Q: Which surface of the bacterial addiction module toxin RelE does this 65-residue minibinder cover?

The target is: MARKWKVYYYSESEDEESEIEIFINSKDDRNQAKILAWIEKLEELGPNLPRPYADILKDGIHELRIKLSGDQVRILYFFCYKDYVILTNQFIKRSDKVPKSEIDKAVKRREKFLKKYPEKEIGKLLS

The starting binder is: MSRYFIRPYPRADALRALLRVLRSNRGIDDEMREIAVFLVSHADRYGSPELKRLARRLRRELNRQ

Co-folded model of the target and the binder:
């Protein structure tokens, strides 16, 4: 199956690490490999990544579900343009509901991202 | 002024993290083996020359397990 999706980490500026990078770098090599492998699966499958590994939440926000050393990790993301996936934030799920604040954060980051990176410009900036 | 609200996914870092796991002299379980097989196959199929070199190193390490 050919890789179809371009995955990026949201950050507030080019000079700051993304929340996702900070999270991944805080883990040992085993957990880093696991997180990165699931991001690669998302690159390959995109919206076809099935439950229980991914799910649709609200307002176009999706979640990637990873169990790390007993923790139920969630990475939130959205799709845009032809083939982009933007990972916005992460949290450890401690209850049966995704906190509204995490979804709102992802929506706000999407609004900022789309305003900054119109489809016409994104390929030039990242190449 | 920053022009970027995104950072690229560093594809080689996944393979390097996995290589460090395989070289740690700890046996790997079935879950890590499945992850490793997936990452090697993906890098071998779609990777840059650097990623393909890492995939070959990973495959050698997997064969020693």
């Amino acid at each position: 199956m050919a890789r179809k999706w371009k995955v990026y980490y949201y950050s507030e500026s080019e000079d700051e690490e993304s929340e996702i990078e900070i999270f991944i770098n805080s883990k040992d090599d085993r957990n880093q490999a696991k997180i990165l492998a699931w991001i690669e699966k998302l690159e390959e499958l995109g919206p076809n990544l099935p439950r229980p590994y991914a799910d649709i939440l609200k307002d176009g926000i999706h979640e990637l579900r990873i169990k790390l050393s007993g923790d139920q990790v969630r990475i939130l993301y959205f799709f845009c343009y032809k083939d982009y996936v933007i990972l916005t934030n992460q949290f450890i799920k401690r209850s049966d509901k995704v906190p509204k604040s995490e979804i709102d954060k992802a929506v706000k980051r999407r609004e900022k991202f789309l305003k900054k990176y119109p489809e016409k410009e994104i390929g030039k900036l990242l190449s | 002024m920053s022009r970027y609200f995104i950072r690229p996914y560093p594809r080689a870092d996944a393979l390097r993290a996995l290589l460090r796991v395989l070289r740690s002299n700890r046996g790997i379980d079935d879950e890590m083996r499945e992850i490793a097989v997936f990452l090697v196959s993906h890098a071998d199929r779609y990777g840059s020359p650097e990623l393909k070199r890492l995939a070959r190193r990973l495959r050698r390490e997997l064969n020693r397990q």

A: A short binder strand and its flanking loops lie along a target strand, while two binder helices cover a neighbouring, highly charged helix. All structures and binding effects here are computed predictions, not measurements.

Q: Binder loop residue Y4 touches target Y117 and L125, helical V21 touches target D29 and R30, and helical Y46 touches target M1 and A2. Is the binder worse after Y4W/V21I/Y46F?

A: Yes, it is predicted to bind worse, so the start remains the incumbent, the best design so far. W4 trades target Y117 for E14, I21 keeps its partners, and F46 only grazes target A2. Either lost aromatic contact could be responsible.

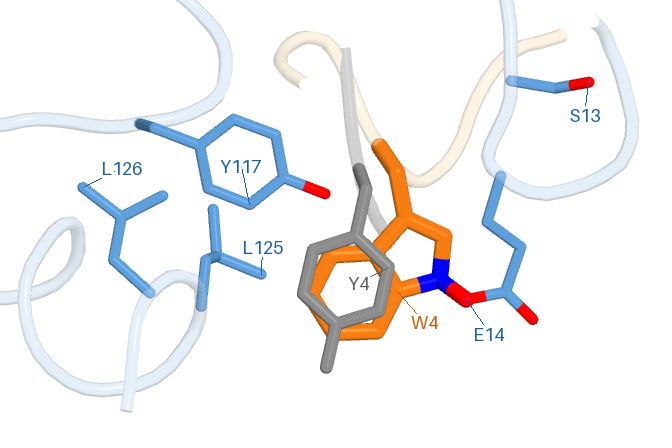
Y4W is shown near target E14, Y117 and L125, with the old side chain gray, the new one orange and target residues blue. Here and below, any dashes link polar atoms that lie close in one sampled model; the description keeps to bonds found in a majority of the models.

Q: Binder strand residue I6 rests against target Y8 and F113, and R11, in the first helix, forms a salt bridge with target E43. Would I6F/R11D hurt the grip?

A: Yes, predicted binding weakens. The mutant cannot be placed reliably, so contacts cannot explain why.

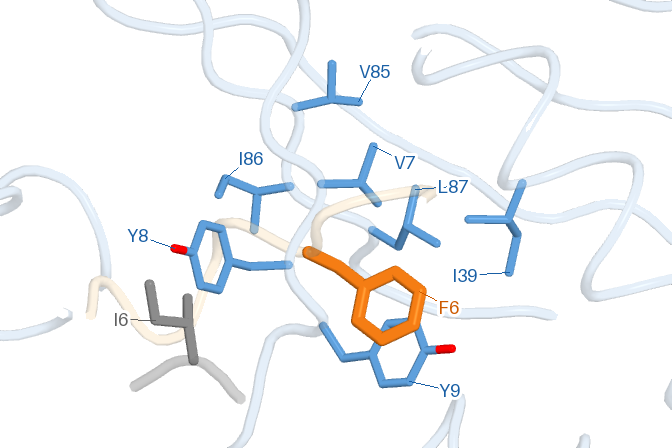
I6F is overlaid on the earlier pose near target V7, Y8 and Y9.

Q: Beside I6, binder R7 pairs its backbone with target Y9 and bridges to E21. Binder H42, in the second helix, hydrogen-bonds to target E40. How does I6F/R7Y/H42R fare?

A: It fares better in the prediction and becomes the incumbent. F6 touches target Y8, Y7 touches target Y9, and R42 forms salt bridges with target E40, E43 and E44. Arginine's long, positive side chain plausibly suits that acidic patch, though no mutation is isolated.

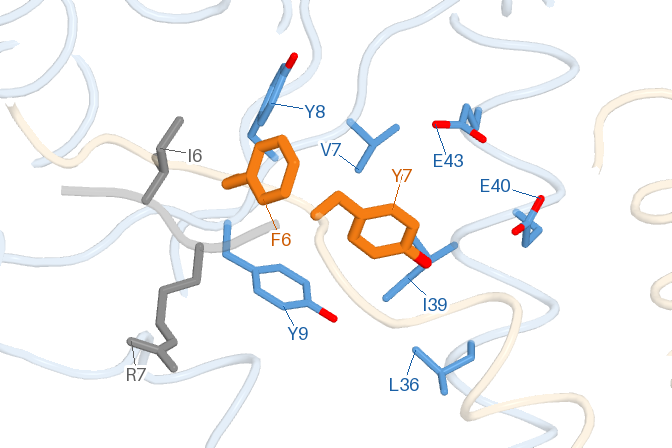
R7Y and I6F appear near target Y8 and Y9, with the old binder overlaid on the new pose.

Q: Binder loop residue S2 brushes target E14, and L39, in the second helix, sits against target A37 and E40. Does S2R/L39F compromise recognition?

A: Yes, predicted recognition suffers badly. R2 grazes target Y8 and F39 additionally reaches target A33 and L36, but the binder shifts, losing strand packing against target Y8 and Y9. The bulkier ring may lever it out of position.

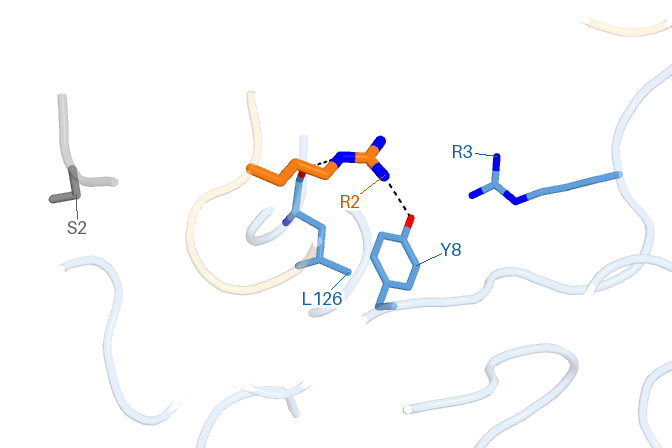
S2R appears near target R3, Y8 and L126, with the old binder overlaid on the new pose.

Q: In the binder's helices, A14 touches target L36 and R45 bridges to target E44. Would dropping A14D/R45P mean missing a better binder?

A: No, predicted binding declines sharply, and no reliable placement emerges. Aspartate would put a charge against leucine, while proline would remove a salt bridge and could break the helix.

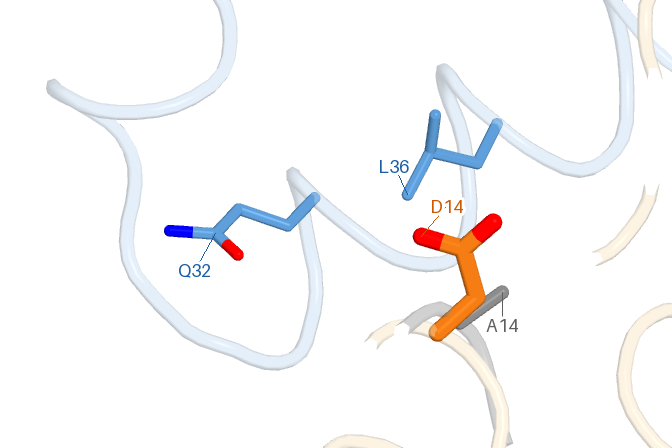
A14D is overlaid on the earlier pose beside target Q32 and L36.

Q: Binder F6 touches target Y8, and R20, in the first helix, bridges to target D29. Is F6V/R20K worse than the incumbent?

A: Yes, it is expected to bind worse. V6 only skims the target, and K20 touches target D29 without the salt bridge. Both replacements may lack the necessary reach.

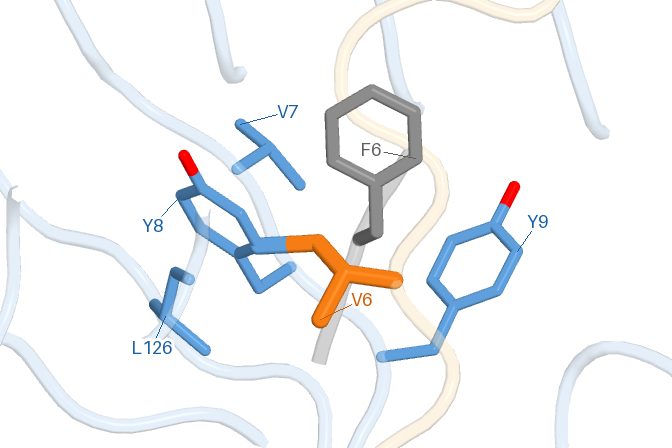
F6V is shown with target Y8, Y9 and L126.

Q: In the binder's helices, A17 touches target D29, and E31 bridges to target R30 and K34. Would A17R/E31M hurt the grip?

A: Yes, modelled binding is far weaker, and the binder's position is uncertain. Arginine may crowd a small space, and methionine cannot pair with those positive charges.

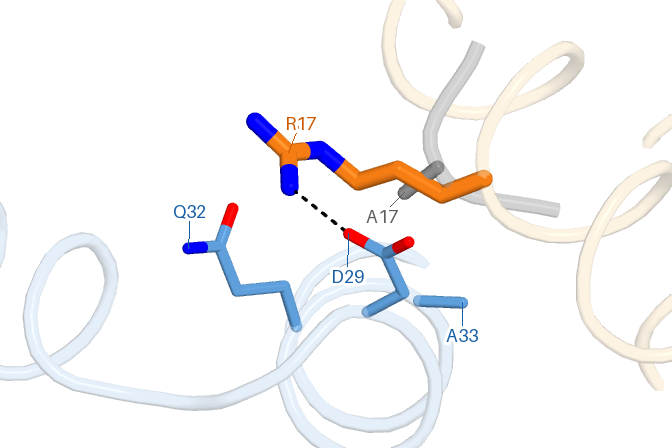
A17R is shown with target D29, Q32 and A33.

Q: How does R20H fare alone, replacing the binder arginine that bridges to target D29?

A: It is predicted to fare far worse. H20 hardly reaches target D29, the binder shifts, and its R45 loses the bridge to target E44. Shorter, mostly neutral histidine probably cannot anchor this helix as arginine does.

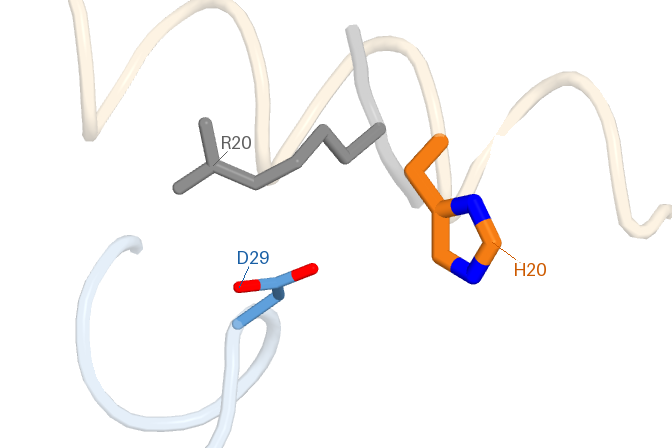
R20H is shown beside target D29.

Q: Binder L15, in the first helix, has no consistent target contact. Does L15F compromise recognition?

A: No, predicted recognition improves, making this the incumbent. F15 also stays off the target, but binder F5 gains contact with target E12 and K116. The effect seems indirect, perhaps through the binder's internal packing.

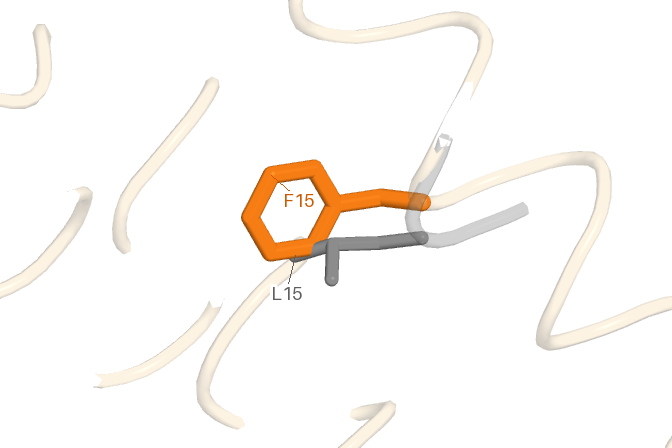
L15F is shown with no target residue near enough to draw.

Q: Binder F5 touches target E12, S13, K116 and Y117, and binder Y7 touches target Y9, S11, S18 and E21. F38, in the second helix, lies against target E40 and K41. Would skipping F5S/Y7N/F38H mean missing a better binder?

A: No, computed binding falls steeply. S5 and N7 keep their backbone hydrogen bonds but shed most packing, while H38 exchanges its packing for a hydrogen bond to target E44. Polar bonds apparently cannot replace the broad contact of these rings.

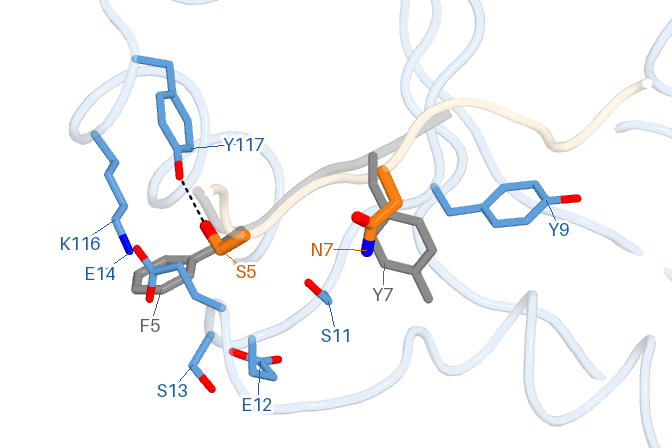
F5S and Y7N are shown near target Y9, S11, S13 and Y117.

Q: Binder R11 now bridges to target E40 and E43 but lies near the target's positive R3. Binder R45 bridges to target E44. Is the binder worse after R11D/R45E?

A: No, it is predicted to bind better and becomes the incumbent. D11 bridges to target K4, though close to acidic E40 and E43, and E45 has no stable partner. Binder Y9 gains hydrogen bonds to the backbone of target V7 and L36. Relieving repulsion from target R3 may help, but R11D also appears in an earlier losing mutant, so any benefit seems to depend on context.

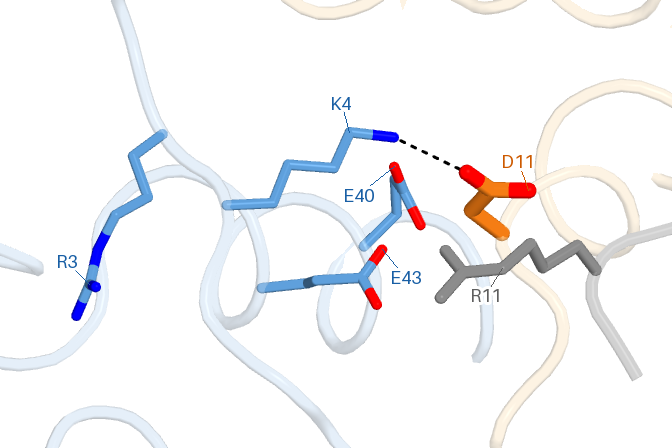
R11D is shown among target R3, K4, E40 and E43.

Q: In the binder's helices, L18 grazes target A33 and A37, E34 has no lasting contact, and Y46 touches target A2. Would L18V/E34D/Y46F hurt the grip?

A: Yes, binding is expected to weaken. V18 grazes only target A33, D34 stays clear, and F46 moves to target M1. Valine and aspartate favor helices less than the residues they replace, which may contribute.

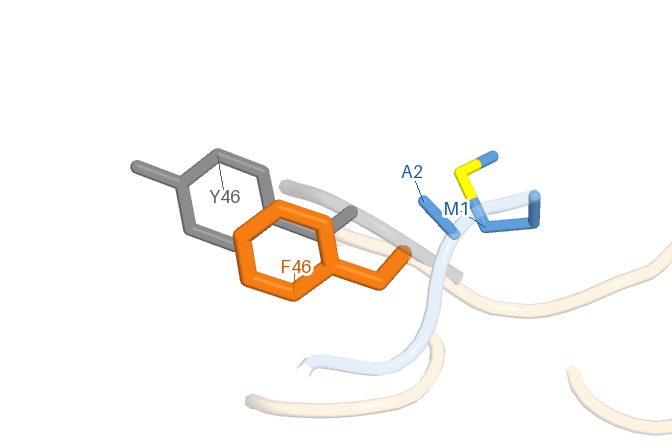
Y46F is shown beside target M1 and A2.

Q: Binder F6 now nestles among target Y8, F113, Y117, I122 and L126. Binder Y9, just past the strand, touches target V7, Y9, I39, E40 and E43. How does F6H/Y9V fare?

A: It fares worse in the prediction. H6 merely brushes target Y8, and V9 keeps its backbone pairing but loses target L36, E40 and E43. Large aromatic side chains probably fill both sites better.

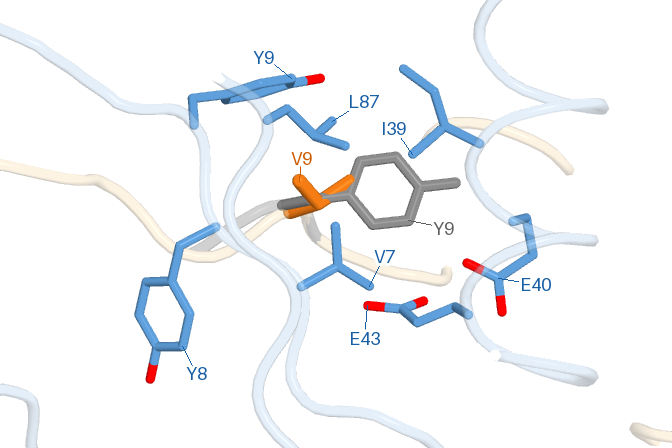
Y9V is shown near target V7, Y9, I39, E40 and E43.

Q: Binder G27, between the helices, hydrogen-bonds through its backbone to target R30. Binder D30, early in the second helix, has no regular partner. Does G27R/D30P compromise recognition?

A: Yes, predicted recognition is severely compromised. Neither new residue holds a target contact, so that hydrogen bond disappears. The turn may need glycine's flexibility, or proline may constrain the backbone unfavorably.

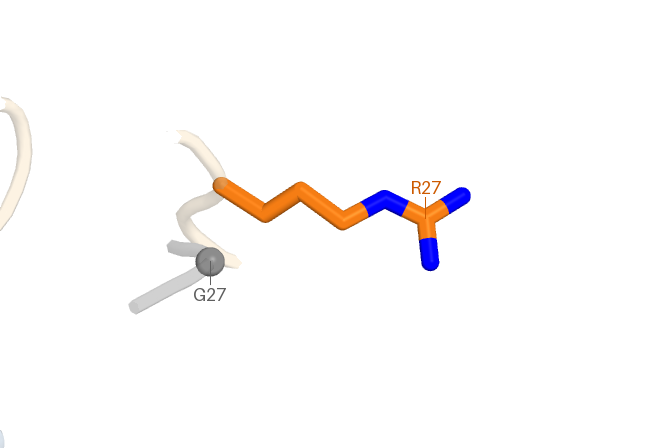
G27R is shown with no target residue within drawing range.

Q: Binder Y4 now rests against target L125. Would leaving out Y4R mean missing a better binder?

A: No, predicted binding drops greatly. R4 makes only glancing contact with target S11, S13, E14 and L125. A flexible, charged chain is probably a poor substitute for tyrosine's ring against leucine.

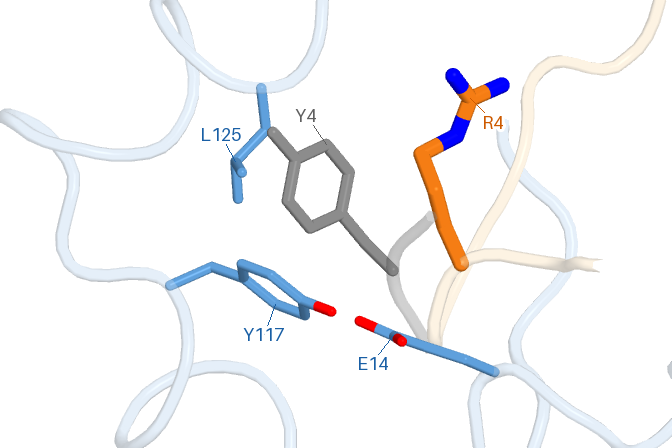
Y4R is shown near target E14, Y117 and L125.

Q: Binder G47, in the loop after the second helix, has no persistent target contact. Is the binder worse after G47S?

A: Yes, it is predicted to bind worse. S47 also stays off the target, and the contacts do not explain the decline. Glycine may better suit the turn out of the helix.

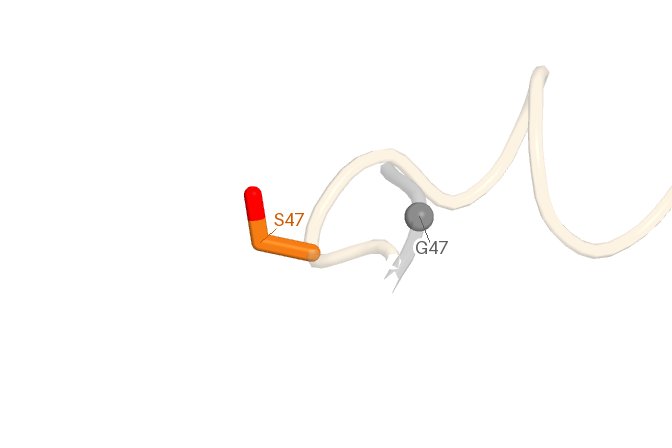
G47S is shown with no target residue close enough to include.

Q: Which design comes out best overall?

A: The one carrying I6F/R7Y/R11D/L15F/H42R/R45E, predicted to bind far better than the start, with a confidently modelled interface.

Its sequence is: MSRYFFYPYPDADAFRALLRVLRSNRGIDDEMREIAVFLVSRADEYGSPELKRLARRLRRELNRQ

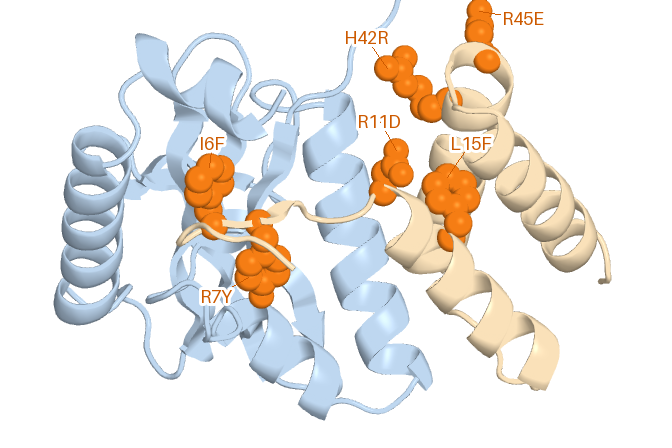
The final complex shows the target in pale blue and the binder in pale orange, with side chains changed from the start as orange spheres.

Q: What does this target want from a binder?

A: The predictions favor an aromatic stretch at binder positions 4 to 9. Binder F5, Y7 and Y9 pair their backbones with target S11, Y9 and V7, while Y4 covers target L125 and F6 fills the hydrophobic patch around target Y8.

On the helices, they favor matched charges, with binder D11 facing target K4, E31 facing target K34 and R42 facing target E44. Binder R20 is preferred to histidine, although its salt bridge is absent from the final model. Away from the interface, binder F15 and G47 are favored.

They argue against arginine at binder position 4. Less certainly, since these mutations come in groups, they disfavor shrinking the aromatic stretch's side chains, enlarging or charging A14 and A17, enlarging L39, replacing G27 and putting proline in the second helix.